# Reading side-chain swaps in a minibinder against a DUF484 protein

The starting design is a 76-residue minibinder that lays an N-terminal loop and two helices against a largely helical surface. That surface belongs to its target, a DUF484 domain-containing protein from Chromatiaceae. Nothing here has been measured: every structure and every effect on binding is a computational prediction.

Target sequence: MSSGPATEADAAEPLDSAAVAAYLSANPEFFVEHPDLLAQLRIPHPTRGAVSLIEHQVAVLRERLEREQRRLAHLIARARDYEDLSDRLHALTLRLIAARDLQRARTVLDEALRSAFNAEAVTLKLFSLDADALAQDPLATAFLEFVDRPHALCGPIELERNQALFAEQSEGIACAALIPIHAEPHFGVLAIGSRDPERFRADMGTELLDRLGQIVSQQLLVLFHHRHD

Starting binder sequence: MRPFRIRGFDNPEERRELQHAFLWAIDQLERLIERTKGRDPRRFRRYKEEAAIAIRAFDFAFGGNYDAFYRRRRYD

Structure prediction before any mutation:
Amino acid sequence: MSSGPATEADAAEPLDSAAVAAYLSANPEFFVEHPDLLAQLRIPHPTRGAVSLIEHQVAVLRERLEREQRRLAHLIARARDYEDLSDRLHALTLRLIAARDLQRARTVLDEALRSAFNAEAVTLKLFSLDADALAQDPLATAFLEFVDRPHALCGPIELERNQALFAEQSEGIACAALIPIHAEPHFGVLAIGSRDPERFRADMGTELLDRLGQIVSQQLLVLFHHRHD
Amino acid sequence: MRPFRIRGFDNPEERRELQHAFLWAIDQLERLIERTKGRDPRRFRRYKEEAAIAIRAFDFAFGGNYDAFYRRRRYD
């Protein structure tokens, strides 16, 4: 038993088994009072070569408990990642709403997607829905599928599309997320590029990218209808 | 961008599996909250915080449905 005046030097000495045994003998309710410790202890049962069913059952139950605890910890970590993503999307939305013209909106998107979402290439391409303008614009023709596309397109990016979207940013870009923008009288694509080919897999879910596209589209509608002020 | 790699939204089977996994986690945390209430204040507060985080993540990922369709227990 340590005394009340024990120092750090006294606390550094290893416990001897006789002191532990004396303490446990003097405190018979110790394990009743510390059920969490008892649950963690490994208590061998000598059986002279036979398998102890109690030791096996305890081992099985401990492994199941450890598996469930790891699963729970993993899911909570995923939940914290989702909350962080939600906070970053909210902050981006507030900055985008404050943008008073298209140039400021482009700057907000570039800064926010690079810094908060770790993008390596960002561009917003807008095209007129006017039929004559479309017929005269070969770049717009390459993106006509985005006029009515409801969901982002993720996956590997071809060299030609990479160059058309990202130009000087195109070096090393392996994959992209192409987010439809619908802001009459325009349509467009918000493109986010990554050098990591696994960041925007073709089979990934797009719901959060689609939410970003809706936010951007709505702000652009406001800006286009406010241009006379 | 790691936050845009949320699997399961365009695959109905993976979406259902993720949804069930979150519901399982919330149920486990609610059991832990009950077991620690009045007995272990530090763990009780931690589990309540983790449950709140998991519920907000569920609502963010699946459209804000937890309280309306899934809540079975009240916290104290």

On the binder's first helix, Ala21, Trp24, Ala25 and Leu29 cover a hydrophobic stripe formed by target Leu72, Leu75 and Ile76. The second helix brings Ile53, Ala57 and Phe60 against the stretch from target Ala79 to Ser86. In the loop, Phe4 reaches target Phe117 and Leu209. Binder Arg15, Arg43 and Arg56 form salt bridges with target Glu207, Asp36 and Glu83, respectively.

Each mutant is built from, and compared with, the best design so far, called the incumbent. All swaps are in the binder.

## Ala25Met + Glu50Tyr

Ala25, on the first helix, rests on target Leu75, and Glu50, on the second, lies against target Ile76. The mutant is predicted to engage the target far less strongly than the starting design does.

No reliable binding arrangement emerges, so there are no new contacts to read. Both swaps add bulk, which may prevent the helices from seating.

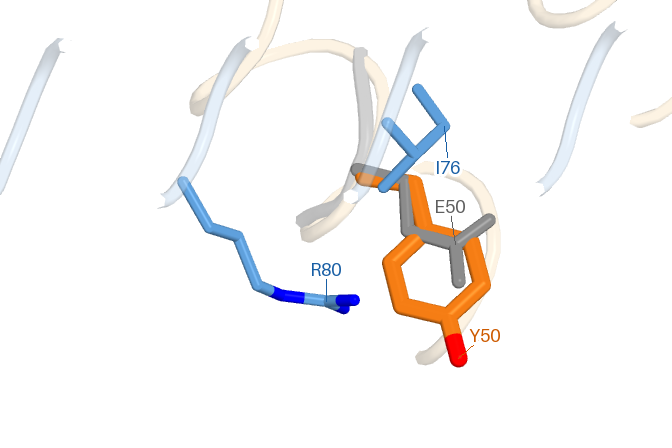
Glu50Tyr is laid onto the earlier pose, with the old side chain in gray, the new one in orange, and target Ile76 and Arg80 in blue. Only one of the repeated predictions is pictured each time, with dashes for its possible hydrogen bonds; some don't hold up in repeat predictions, and the text doesn't count them.

## Ala21Tyr + Leu29Trp

Both positions are on the first helix, where Ala21 touches target Leu75 and Leu29 touches target Leu72 and Ile76. This mutant is modelled as a much weaker binder than the incumbent.

Its placement on the target is uncertain. Two large rings may be more than the aliphatic stripe can accommodate.

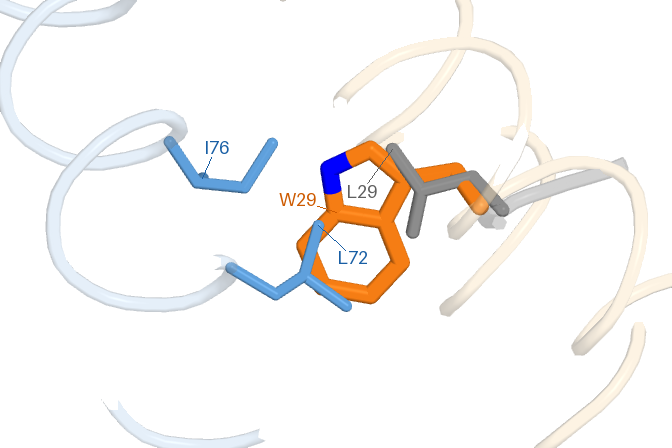
Leu29Trp is overlaid on the earlier pose beside target Leu72 and Ile76.

## Met1Leu + Ile6Gln

In the loop, Met1 grazes target Phe117 and Asn118, while Ile6 sits against target Tyr82, Leu85 and Leu208. The mutant is expected to bind about as strongly as the incumbent, which stays.

The binder shifts. Leu1 meets target Ala142, Glu160 and Ala164, Gln6 meets target Leu153, and Phe4 trades target Phe117 and Leu209 for Leu178. The new contacts may roughly repay the lost ones, suggesting a loosely anchored loop.

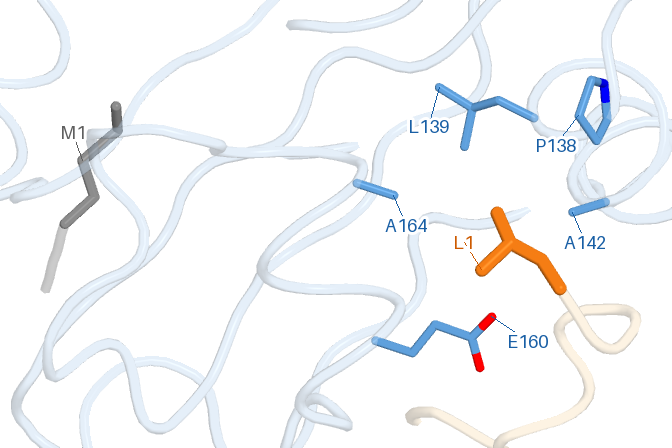
Met1Leu appears near target Ala142, Glu160 and Ala164, with the old binder laid onto the new pose.

## Arg5Tyr + Ala54Arg

Loop residue Arg5 hydrogen-bonds to the backbone of target Glu198 and Arg199. Ala54, on the second helix, lightly brushes target Ile76 and Ala79. Against this target, the mutant is computed to be a far worse binder than the incumbent.

The prediction settles on no clear pose. Tyrosine cannot reproduce arginine's hydrogen bonding, and a long, charged side chain at position 54 may crowd the interface.

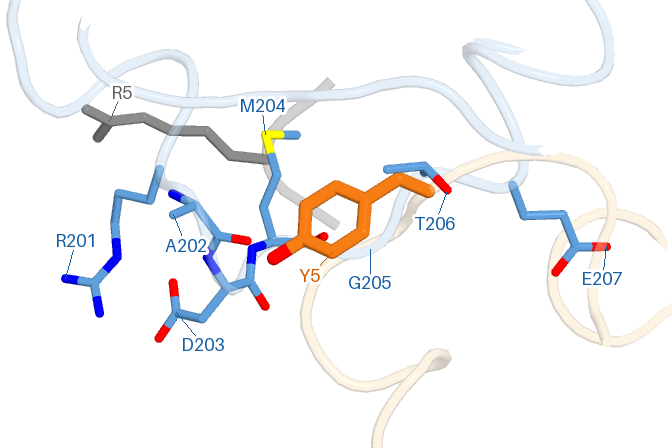
Arg5Tyr is placed on the earlier pose alongside target residues Arg201 to Glu207.

## Met1Arg + Ile53Tyr

Met1 has only glancing contact with target Phe117 and Asn118, whereas Ile53, on the second helix, presses on target Ala79 and Arg80. If these swaps were made, binding would be expected to suffer severely.

Again the pose is too uncertain to interpret. One possibility is that tyrosine's long, rigid ring fits poorly where isoleucine sits.

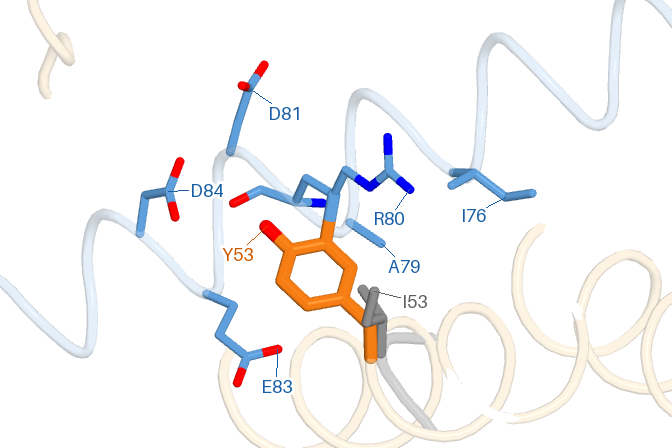
Ile53Tyr is shown among target Ile76, Ala79, Arg80 and Glu83.

## Arg5Asn + Phe9Trp

Arg5 bonds to the backbone of target Glu198 and Arg199, and Phe9, further along the loop, skims target Gly205 and Glu207. The mutant is predicted to engage the target more strongly than the incumbent does, and both swaps are carried forward.

Asn5 now rests on target Met204, and Trp9 on target Glu207 and Leu208. The larger ring plausibly buries more surface, though either swap could supply the gain.

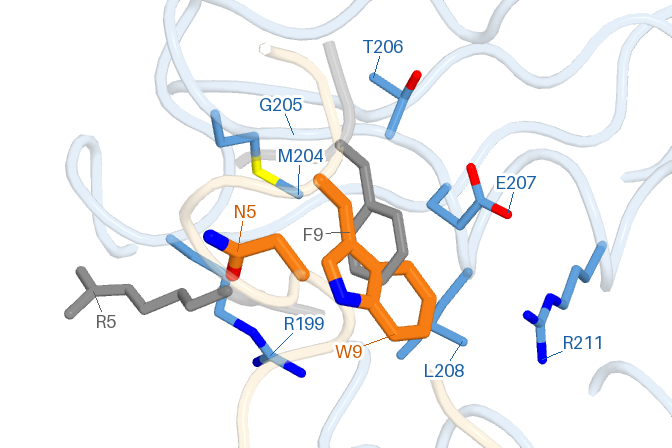
Arg5Asn + Phe9Trp is shown with target Arg199, Met204, Glu207 and Leu208.

## Ile6Val + Ala57Met

In the new incumbent, loop residue Ile6 contacts target Tyr82 and Leu208, and Ala57, on the second helix, contacts target Ala79 and Tyr82. The modelled mutant is a much weaker binder.

It has no dependable pose. Alanine lets helices approach closely, so methionine may wedge them apart, while valine offers the loop less hydrophobic surface.

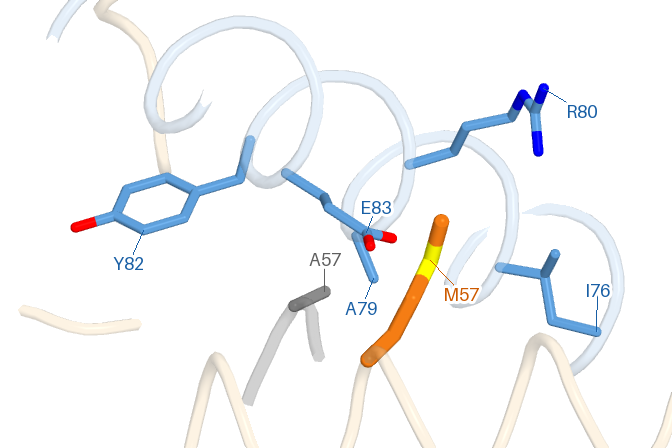
Ala57Met is seen next to target Ala79, Tyr82 and Glu83.

## Phe4Val + Gln28Trp

Phe4 sits among target Leu89, Phe117, Leu209 and Leu212, and Gln28, on the first helix, touches target Leu72. By prediction, this mutant binds far less strongly than the incumbent.

Val4 reaches only target Leu85, and Asn5 loses target Met204. Trp28 spans target Leu65 and Leu72, but that apparently cannot make up for withdrawing a ring from a hydrophobic pocket.

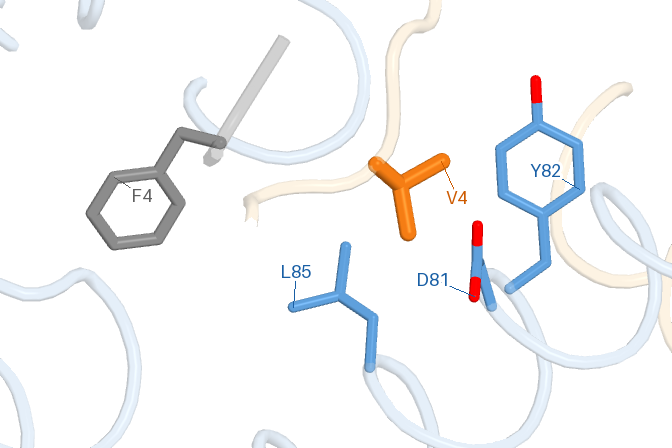
Phe4Val appears by target Asp81, Tyr82 and Leu85, with the old binder superposed on the new pose.

## Phe4Leu + Ala21Trp

Phe4 occupies the same pocket by target Phe117, and Ala21 rests on target Leu75. For this target, the mutant is expected to be a much worse binder than the incumbent.

No trustworthy complex results. Both mutants with a large ring at position 21 fare badly, which hints at crowding, but each carries another swap that could be responsible.

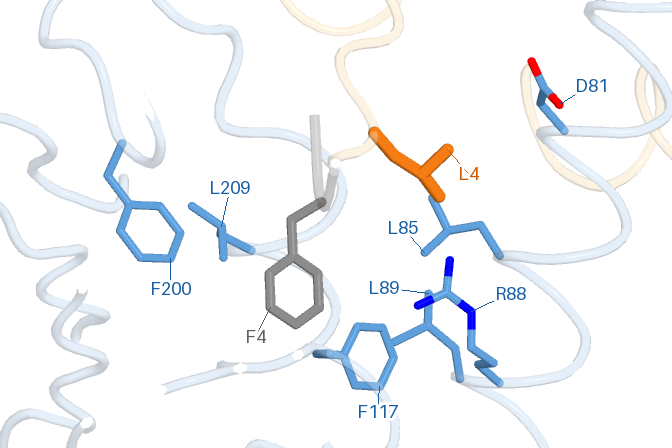
Phe4Leu is laid onto the earlier pose near target Leu85, Leu89, Phe117 and Leu209.

## Arg7Trp + Trp9Phe

Loop residue Arg7 lies near target Arg201, another positive charge. Trp9, which here returns to phenylalanine, contacts target Glu207 and Leu208. Making these swaps is predicted to improve binding. The mutant becomes the incumbent, differing from the start by Arg5Asn + Arg7Trp.

The pose shifts, and Trp7 nestles among target Leu113, Phe117, Ile192, Arg199, Phe200 and Leu209. Phe4 moves to target Arg78, Asp81 and Tyr82, while Phe9 keeps only light contact. Burial of the Trp7 ring is the likeliest benefit, although that swap is not tested alone. Relief of repulsion is less convincing, because binder Arg2 now approaches target Arg201.

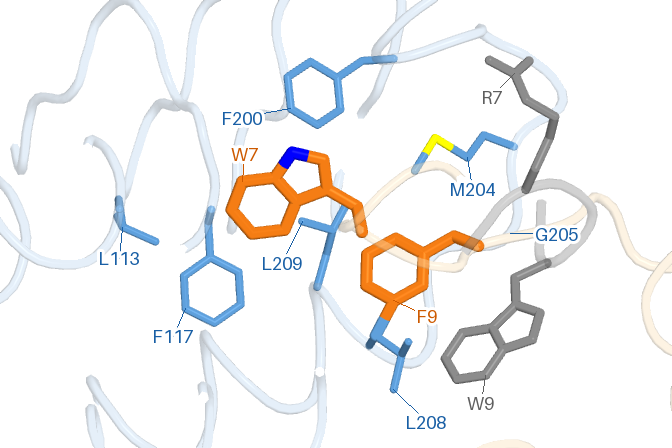
Arg7Trp + Trp9Phe is shown with target Leu113, Phe117, Phe200 and Leu209, the old binder laid onto the new pose.

## Trp7Lys + Ala61Val

Trp7 fills the pocket around target Phe117 and Phe200, and Ala61, on the second helix, touches target Tyr82. In the prediction, the mutant engages the target far less strongly than the incumbent does.

The binder shifts, leaving Lys7 just within reach of target Arg78, while Val61 still meets target Tyr82. The likely cost is the vacated pocket, whose mostly nonpolar lining suits a charged amine poorly.

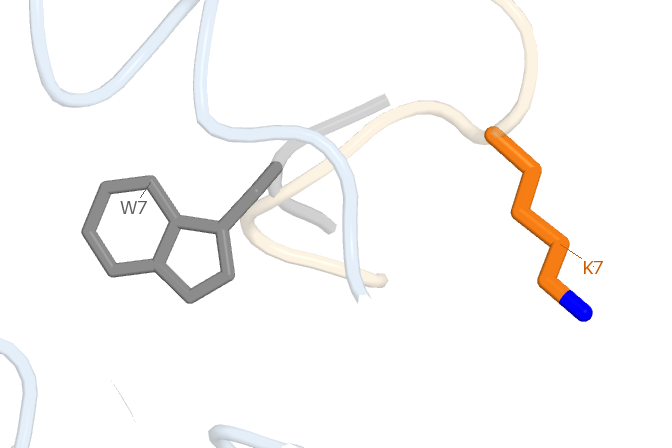
Trp7Lys is shown with the old binder laid onto the new pose and no target residue close enough to draw.

## Arg15Trp + Phe22Tyr

On the first helix, Arg15 pairs with target Glu207, and Phe22 lies among target Leu75, Arg78, Ala79 and Tyr82. This mutant is computed to be a much weaker binder than the incumbent.

Trp15 touches target Glu207 but cannot form a salt bridge. Tyr22 hydrogen-bonds to the backbone of target Leu75 and Ala79, yet no longer packs against target Arg78 and Tyr82. The new bonds probably fail to repay the lost charge pair and aromatic packing.

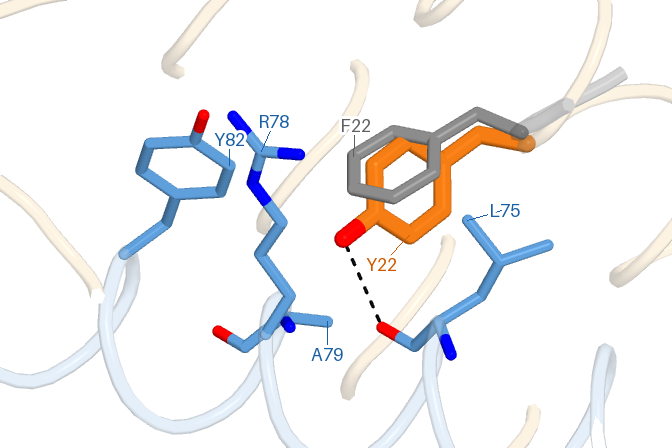
Phe22Tyr is shown among target Leu75, Arg78, Ala79 and Tyr82.

## Ala21Asp + Glu50Gln

Ala21 and Glu50, one on each helix, touch target Leu75 and Ile76, respectively. The mutant is predicted to bind about as strongly as the incumbent, and it is not kept.

Both contacts persist, and Asp21 adds a salt bridge with target Arg71, while Gln28 loses target Leu72. The changes may cancel, or the bridge may be worth little in competition with water.

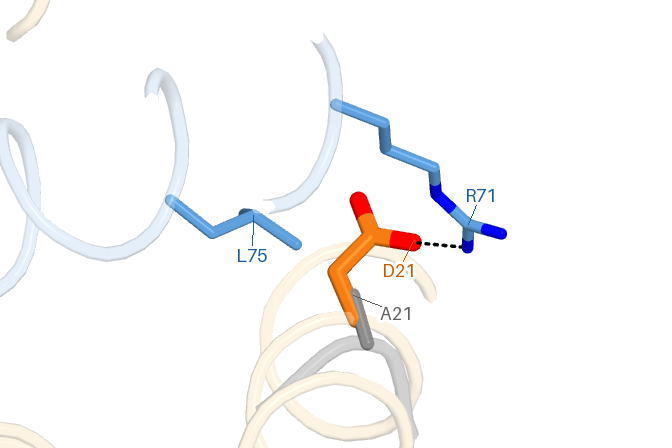
Ala21Asp is shown beside target Arg71 and Leu75.

## Asn5Trp + Ala57Asp

Loop residue Asn5 now hydrogen-bonds to the backbone of target Arg199, and Ala57 faces target Ala79. Toward this target, the modelled mutant is a far worse binder than the incumbent.

It docks differently, with Trp5 on target Val58 and Asp57 near the like-charged target Glu68. As with methionine earlier, position 57 may lack room, and burying a charge would add a penalty. Trp5 could also contribute.

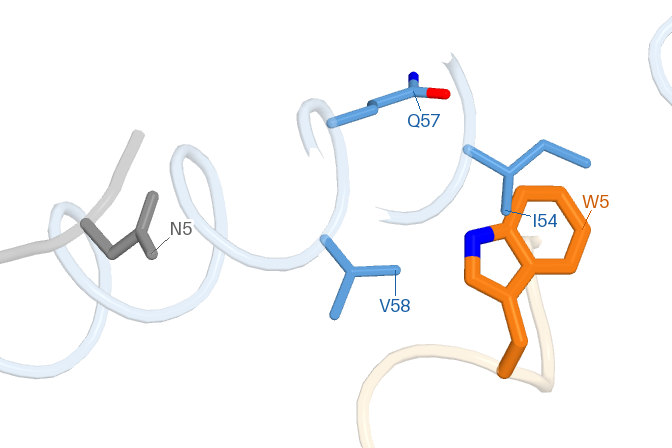
Asn5Trp appears by target Ile54, Gln57 and Val58, with the old binder overlaid on the new pose.

## Phe4His + Leu29Phe

Phe4 leans on target Arg78, Asp81 and Tyr82, and Leu29 on target Leu72 and Ile76. If these swaps were made, predicted binding would be compromised.

His4 holds no lasting contact and Ile6 loses target Phe117, whereas Phe29 keeps leucine's partners. This points toward position 4, where a smaller, more polar ring may hold the loop down less well.

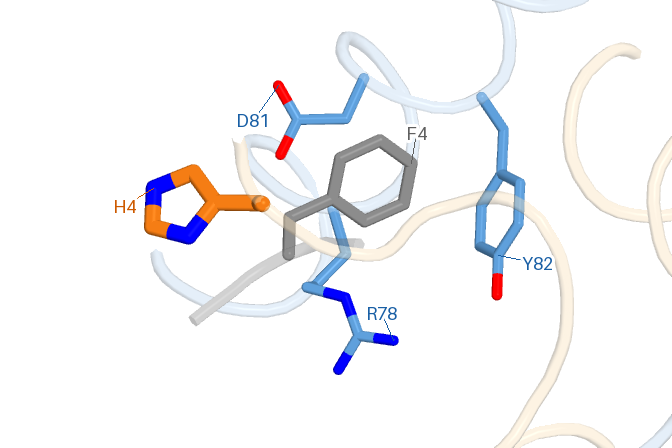
Phe4His is shown with target Arg78, Asp81 and Tyr82.

## Ala21Asp + Ile53Leu

Ala21 touches target Leu75, and Ile53 contacts target Ala79, Arg80 and Glu83. The mutant is expected to engage the target more strongly than the incumbent does, and both swaps are kept.

Asp21 again bridges to target Arg71, Leu53 keeps the same neighbours, and Phe60 loses target Leu208. Since Ala21Asp + Glu50Gln shows no gain, leucine may simply fit better, although its contacts do not reveal why. Alternatively, Glu50Gln may mask a benefit of Asp21.

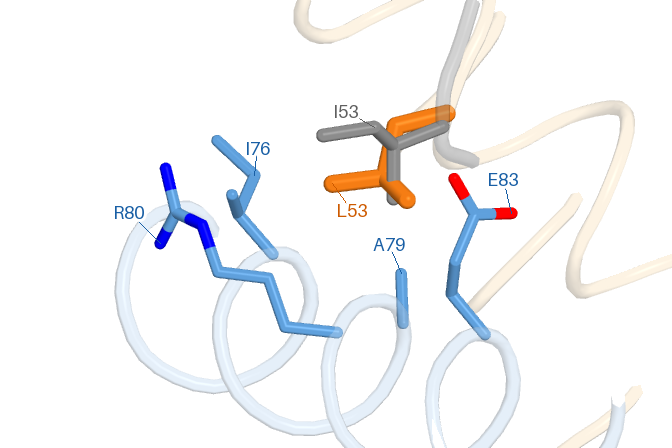
Ile53Leu is shown against target Ile76, Ala79, Arg80 and Glu83.

## Asp10Val + Phe60Ile

Loop residue Asp10 brushes target Arg201, Asp203 and Met204. Phe60, on the second helix, covers target Tyr82, Leu85 and Ser86, and its backbone hydrogen-bonds to target Arg211. The mutant is predicted to be a weaker binder than the incumbent.

Val10 gains a backbone hydrogen bond with target Gly205, but Ile60 loses target Leu85 and Arg211, and Phe22 loses target Leu75. Isoleucine probably cannot span the surface that the flat ring covers.

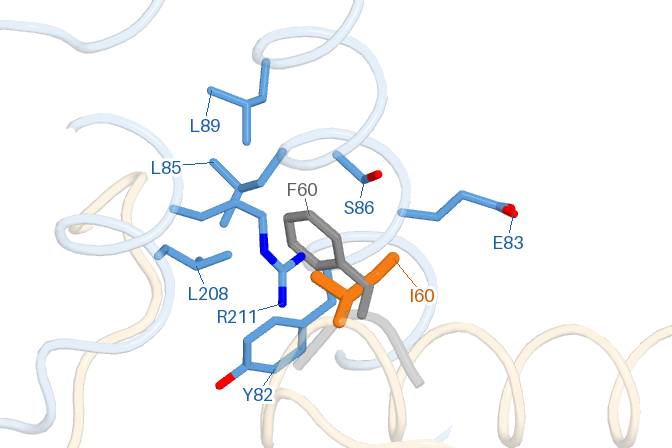
Phe60Ile is shown near target Tyr82, Leu85, Ser86 and Arg211.

## The resulting design

The best design overall carries Arg5Asn + Arg7Trp + Ala21Asp + Ile53Leu. It is predicted to bind far better than the start, with a confidently modelled interface.

Final binder sequence: MRPFNIWGFDNPEERRELQHDFLWAIDQLERLIERTKGRDPRRFRRYKEEAALAIRAFDFAFGGNYDAFYRRRRYD

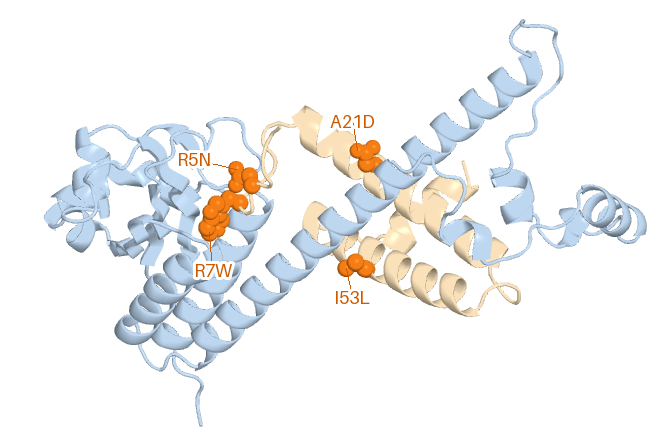
The whole complex shows the target in pale blue and the binder in pale orange, with side chains that differ from the start as orange spheres.

## What this target wants from a binder

Because the swaps come in pairs, lessons about single positions are inferences. In the loop, the predictions favor tryptophan at position 7, filling the pocket of target Phe117, Ile192, Phe200 and Leu209, supported by phenylalanine at position 4.

On the helices, they favor Phe22 and Phe60 around target Tyr82, and an aliphatic side chain such as leucine at position 53. Small residues suit positions 25 and 57, which face target Leu75 and Ala79. Trp24 and Leu29 cover target Leu72, though Trp24 is never varied. Arg15 and Asp21 complement the charges of target Glu207 and Arg71.

The predictions disfavor a positive charge at position 7, smaller replacements for Phe4 or Phe60, large rings at positions 21 and 53, and added bulk at positions 25, 54 and 57. They also caution against trading hydrophobic packing for an extra hydrogen bond.